# Mutating a minibinder against a bacterial DUF1048 protein

The starting design was a helical minibinder of 63 residues, modelled against a largely helical face of a bacterial DUF1048 domain-containing protein.

Target sequence: MNGKREWRSLEKRAKVLPHDYKVAYDEIKQYIWKSSGVSTIDVFKFLLDMFEEGAASNKKVLDITGSDVAAFCDELVRGEQSYFEDCRKKLNKNIAKKLDK

Starting binder: SEEARELIARLPYYSANIQEIMVRRLIKIASKEELEEALEILKKYGVSPELVEKLEKAIKEAQ

The two are predicted to dock like this:
């Protein structure tokens, strides 16, 4: 877990969300903690970015997540996992290239 | 900005619905150069012509 201070910052951002977004955030947080073997602060940072943008655009929370909120959560986790897997591959490739010289 | 570059880097890994929200945020916070980078990624990896058009319009208006 990254620092306790960073988690407090995310919780402060969540507290000022419009009510329906705060309700969804809290339920999603419980779901990801229970169902995911990977629980990273980056997933929650991205979730808050999306919810803050949706609220600012006057979208309803279900317009962001769709009616299958669990599927939306699974996509967030899978997308971040895929992104970081490609980052790992790029690191290995770049080091192999640089050291081969 | 760092937030804009993080969003751009993540675009290929998400569905069009999530990409649409990412683009809305990029239009608000990204430089013209960053929007052009996002456009290149959406042309390669996105399947939504509407998002491409929205981004092209924002780039024209950004000067």
């Amino acid at each position: 877990m990254n620092g306790k201070r960073e988690w407090r910052s995310l919780e402060k951002r969540a507290k000022v969300l419009p009510h329906d977004y705060k309700v969804a955030y809290d339920e999603i947080k419980q779901y990801i903690w229970k169902s995911s073997g990977v629980s990273t602060i980056d997933v929650f940072k991205f979730l808050l970015d999306m919810f803050e943008e949706g609220a600012a655009s006057n979208k309803k929370v279900l317009d962001i997540t769709g009616s299958d909120v669990a599927a939306f959560c699974d996509e967030l986790v899978r997308g971040e996992q895929s992104y970081f897997e490609d980052c790992r591959k790029k690191l290995n490739k770049n080091i192999a290239k640089k050291l081969d010289k | 900005s760092e937030e804009a570059r993080e969003l751009i880097a993540r675009l290929p890994y998400y569905s069009a619905n999530i990409q649409e929200i990412m683009v809305r945020r990029l239009i608000k916070i990204a430089s013209k150069e960053e929007l052009e980078e996002a456009l290149e990624i959406l042309k390669k990896y996105g399947v939504s012509p509407e998002l491409v058009e929205k981004l092209e319009k924002a780039i024209k208006e950004a000067q």

From the binder's first helix, Leu7 rested on target Phe46, Arg10 formed a salt bridge with target Glu80, and Ala9, Arg10 and Tyr13 gathered around target Tyr83. Tyr14 and Ser15, in the following loop, met the target near Glu75. From the second helix, Ile18, Ile21 and Met22 covered a hydrophobic patch formed by target Phe46, Met50, Ile64 and Phe72, while Arg24 and Lys28 lay against target Glu53.

All structures and effects on binding described here came from computational prediction, not from laboratory measurement. Each variant was built on and compared with the parent sequence, meaning the best design up to that point.

1. The Arg10 to Asn variant was predicted to be a weaker binder than the parent sequence and was dropped. In the first helix, arginine had lain against target Tyr83 and paired with target Glu80. Asparagine is short and neutral and probably could not replace it, but the variant could not be placed reliably on the target, so its contacts were unknown.

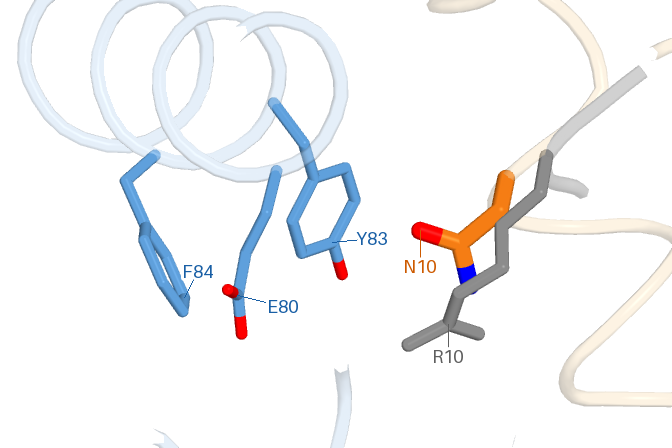
Arg10 to Asn, with the old side chain in gray, the new one in orange, and target Glu80, Tyr83 and Phe84 in blue. Throughout, dashed lines are the polar contacts of just the one model drawn; the text counts only contacts that most of the models share.

2. Judged against the parent sequence, the Ile21 to Trp variant's predicted hold on the target was firmer. Isoleucine, in the second helix, had touched target Met50, Glu53 and Ile64. Tryptophan lay across target Phe46, Asp49 and Met50 and hydrogen-bonded to Glu53. Its broad ring and polar NH probably suited this boundary between hydrophobic and acidic surface. The mutation was kept, despite losses elsewhere that included the backbone hydrogen bond from binder Ser15 to target Glu75.

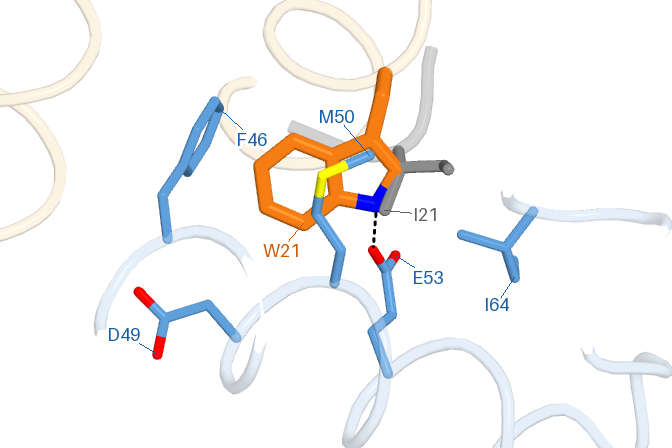
Ile21 to Trp, beside target Phe46, Asp49, Met50, Glu53 and Ile64.

3. Mutating Tyr14 to Phe and Arg25 to Ala together left the design a stronger predicted binder, and both mutations were carried forward. In the loop, Phe14 stayed on target Leu76 and Gly79 but gave up tyrosine's contact with Phe46 and its hydrogen bonds to Glu80. In the second helix, Ala25 settled against target Asp49, where arginine had found no lasting partner. Binder Trp21 gained target Gly54 while losing Asp49 and its hydrogen bond to Glu53. Smaller side chains may have allowed a closer fit, but this variant could not divide the credit.

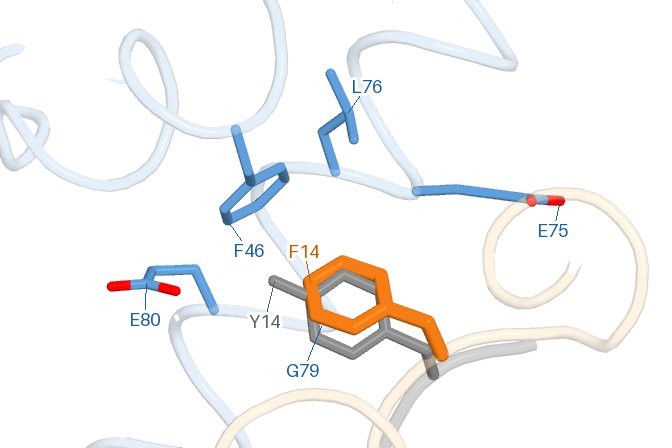
Tyr14 to Phe, beside target Phe46, Glu75, Leu76, Gly79 and Glu80.

4. The Ala9 to Asn variant was essentially no different from the parent sequence in predicted binding, so alanine stayed. Either residue at this first-helix position touched target Tyr83. New contacts elsewhere, including a hydrogen bond from binder Asn17 to the backbone of target Ile64, brought no evident advantage.

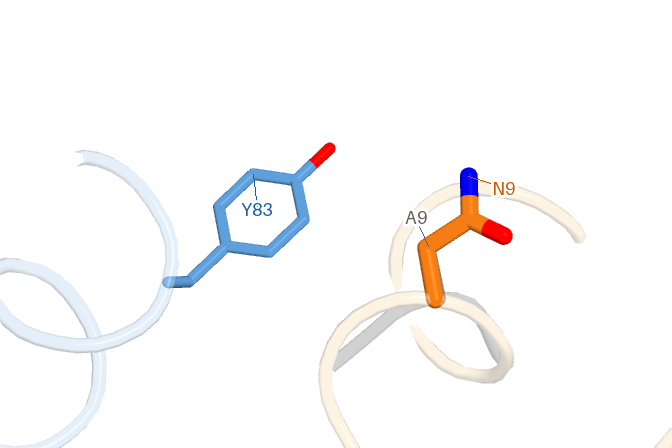
Ala9 to Asn, beside target Tyr83.

5. Relative to the parent sequence, the Lys28 to Arg variant's modelled hold was firmer, and the mutation was retained. Lysine, in the second helix, had formed a salt bridge with target Glu53. Arginine lay against Glu53 without that bridge and also reached target Ala56. Since both side chains are positive, the gain may have come from arginine's longer reach and flat end group.

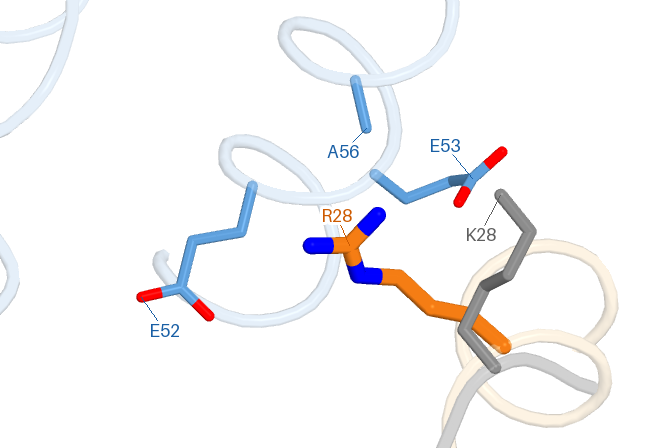
Lys28 to Arg, beside target Glu52, Glu53 and Ala56.

6. Changing Tyr13 to Arg left the design a far weaker predicted binder, and tyrosine was kept. At the end of the first helix, tyrosine had rested on target Ser82, Tyr83 and Asp86, with a hydrogen bond to Asp86 and a backbone hydrogen bond to target Arg78. Arginine kept that packing, hydrogen-bonded to Ser82 and formed a salt bridge with Asp86, but lost the bond to Arg78. The contacts did not readily explain so large a decline, although a rigid aromatic ring may have fitted better than a flexible charged chain.

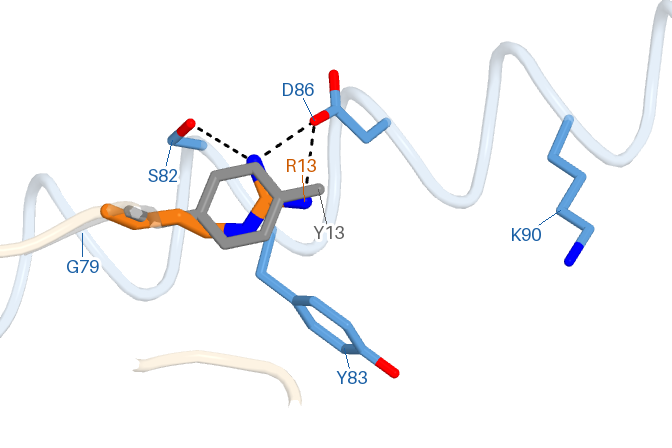
Tyr13 to Arg, beside target Gly79, Ser82, Tyr83, Asp86 and Lys90.

7. The variant combining Glu3 to Asp and Ala9 to Gly was computed to be a stronger binder and became the parent sequence. Both mutations shortened first-helix residues. Asp3 withdrew from glutamate's contacts with target Lys45 and Asp49, though its negative charge remained near that of Asp49. Gly9 only grazed target Tyr83, on which alanine had rested, and binder Phe14 gained contact with target Glu80. The helix may have seated more comfortably, but neither mutation was tested alone.

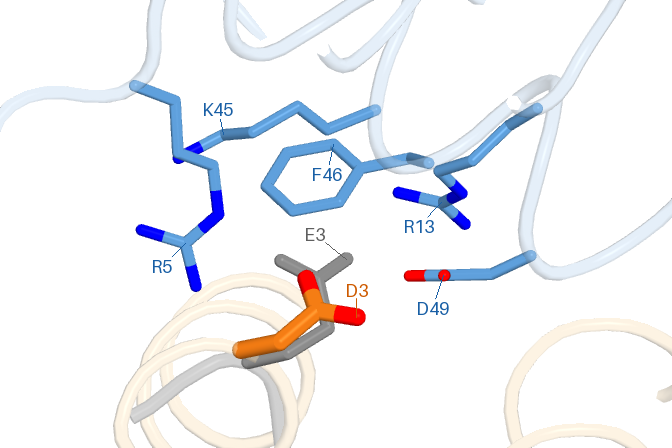
Glu3 to Asp, with target Arg5, Arg13, Lys45, Phe46 and Asp49.

8. Judged against the parent sequence, the Ala25 to Arg variant's predicted hold was far looser, and it was rejected. The restored arginine touched target Asp49, as alanine had, and added a salt bridge to it. Meanwhile target Phe46 lost contact with binder Glu6 and Arg10 and met Phe14, Ile18 and Trp21 instead. This rearrangement suggested that bulk at position 25 changed how the helices sat, and that alanine had contributed to the gain in variant 3.

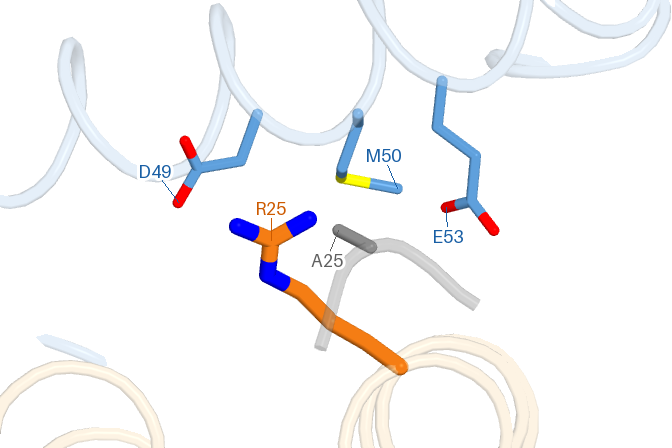
Ala25 to Arg, beside target Asp49, Met50 and Glu53.

9. Introducing Ala16 to Glu and Ile41 to Val left the design an about equally good binder in the prediction, and neither mutation was kept. These positions, in the second and third helices, made no consistent contact with the target before or after the change.

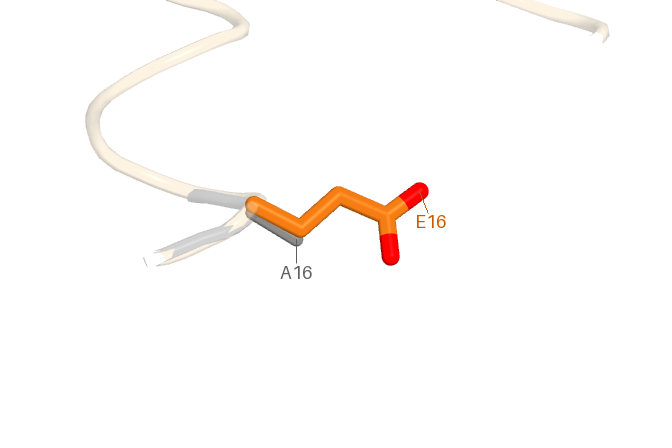
Ala16 to Glu, with no target residue near enough to be drawn.

10. The Trp21 to Phe variant was predicted to be a far weaker binder than the parent sequence, so tryptophan stayed. By this stage tryptophan spanned target Met50, Glu53, Gly54, Lys59 and Ile64. Phenylalanine no longer reached Glu53 or Gly54, and binder Glu6 and Arg10 came away from target Phe46. Since isoleucine had also fared worse than tryptophan, the site appeared to need the larger ring system as well as hydrophobicity.

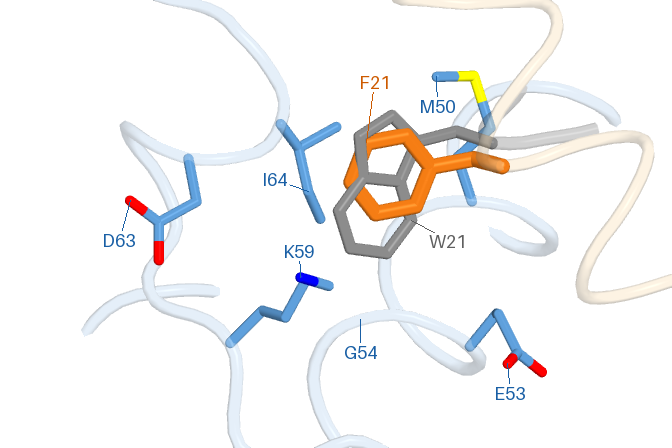
Trp21 to Phe, beside target Met50, Glu53, Gly54, Lys59, Asp63 and Ile64.

11. Compared with the parent sequence, the Leu7 to His variant's computed hold was much looser, and it was discarded. Both residues touched target Phe46 and Asp49 from the first helix, and histidine added a hydrogen bond to Asp49. Elsewhere, binder Phe14 lost contact with target Glu80. The new bond probably failed to repay the cost of taking a polar ring out of water and placing it against Phe46.

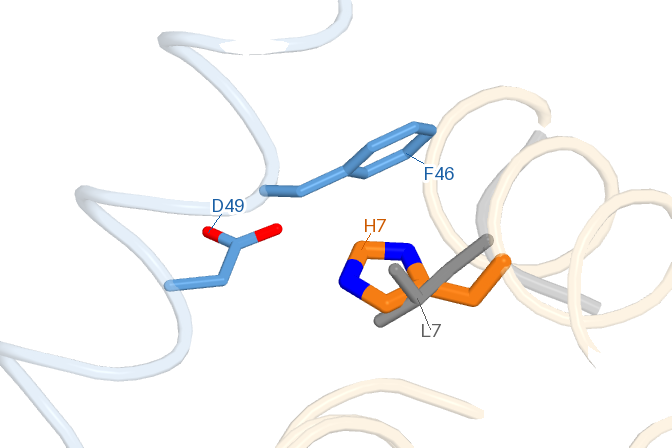
Leu7 to His, beside target Phe46 and Asp49.

12. Mutating Glu36 to Lys left predicted binding about as good as before, and the parent sequence was unchanged. Neither side chain at this third-helix position engaged the target in a lasting way, which probably explained why reversing the charge mattered so little.

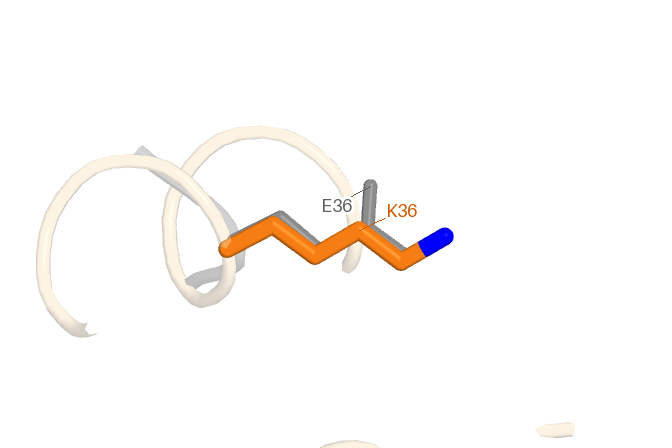
Glu36 to Lys, with no target residue close enough to show.

13. The variant carrying Ala16 to Glu and Pro49 to Glu was about level with the parent sequence in modelled binding and was set aside. These binder positions, in the second and fourth helices, had no regular target partner in either form. Binder Asn17 lost its hydrogen bond to the backbone of target Ile64 at no apparent cost.

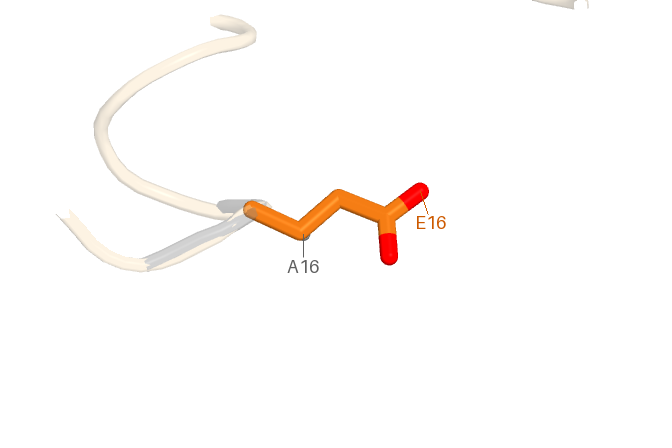
Ala16 to Glu, with no target residue within drawing distance.

14. With Ile18 to Glu and Ile29 to Val, the predicted hold was far looser than that of the parent sequence, and both mutations were rejected. In the second helix, Ile18 had nestled against target Phe72, Glu75 and Leu76, whereas Ile29 only brushed target Asp49. The variant gave no dependable bound arrangement. A negative charge placed among hydrophobic residues and beside Glu75 was a plausible cause, but the effects of the two mutations were not separated.

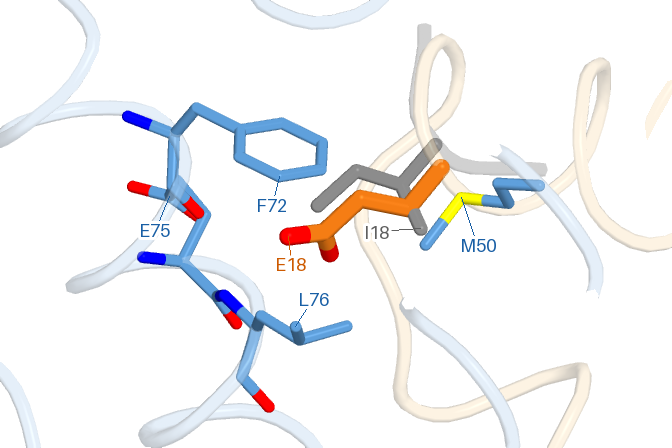
Ile18 to Glu, with target Met50, Phe72, Glu75 and Leu76.

15. Changing Lys44 to Glu gave a roughly equal predicted binder, which was not adopted. Neither residue at this third-helix position held a persistent target contact. A hydrogen bond appeared between binder Ser15 and target Glu75, as did a salt bridge between binder Arg28 and target Glu53, without noticeable benefit.

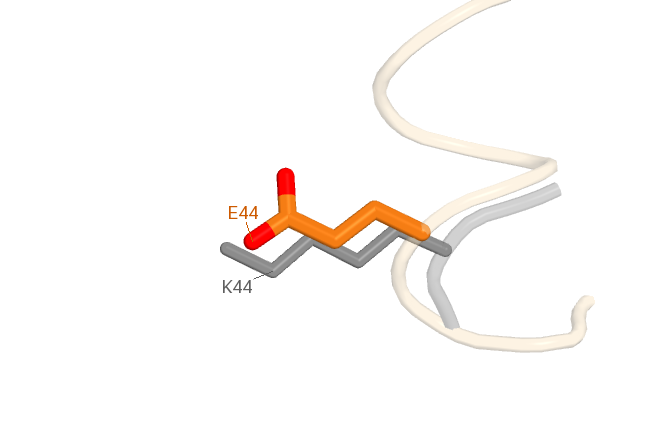
Lys44 to Glu, with no target residue near enough to appear.

16. The Phe14 to Leu variant was essentially no different from the parent sequence in computed binding, so phenylalanine remained. The ring had rested on target Leu76, Gly79 and Glu80, while leucine only skimmed Glu75, Leu76 and Gly79. Gains elsewhere may have compensated: binder Tyr13 reached target Gly79, binder Met22 reached target Met50, and binder Trp21 hydrogen-bonded to the backbone of target Asp63.

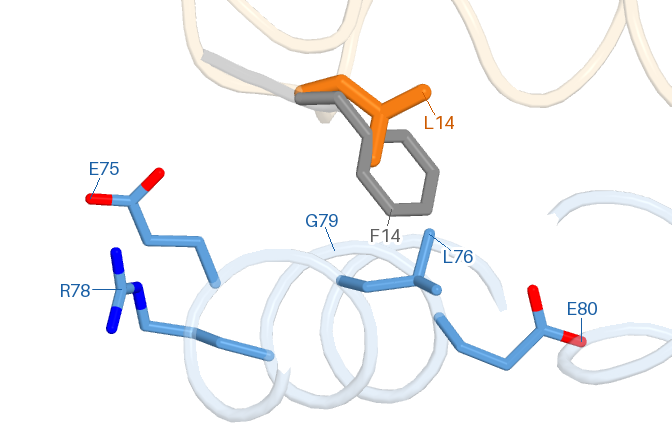
Phe14 to Leu, beside target Glu75, Leu76, Arg78, Gly79 and Glu80.

The best design overall was variant 7, which carried Glu3 to Asp, Ala9 to Gly, Tyr14 to Phe, Ile21 to Trp, Arg25 to Ala and Lys28 to Arg. It was predicted to bind far better than the starting design, and its interface was modelled with confidence.

Final binder: SEDARELIGRLPYFSANIQEWMVRALIRIASKEELEEALEILKKYGVSPELVEKLEKAIKEAQ

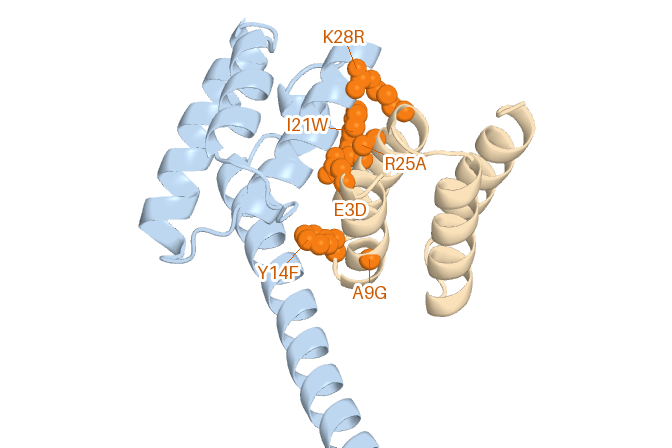
The final complex, with the target in pale blue, the binder in pale orange, and side chains that differ from the start as orange spheres.

Against this target, the predictions favored a well-fitted hydrophobic interface. Its clearest elements were binder Trp21, spread between target Met50, Gly54 and Ile64, and binder Leu7 on target Phe46, probably joined by Ile18 on target Phe72 and Leu76. Around these, they favored Tyr13 against target Tyr83 and Asp86, Arg10 pairing with target Asp42 and Glu80, Arg28 along target Glu53 and Ala56, and a small Ala25 facing target Asp49. Binder position 14 accepted phenylalanine or leucine, and the short Asp3 and Gly9 were favored as a pair.

The changes to avoid, by the same predictions, were a smaller residue at binder position 21, a short neutral one at 10, arginine at 13 or 25, a polar ring at 7 and probably a charge at 18. Charge changes away from the interface made little difference. Although the site was rich in acidic residues, a new salt bridge or hydrogen bond to target Asp49 or Asp86 did not make up for replacing a side chain that already fitted.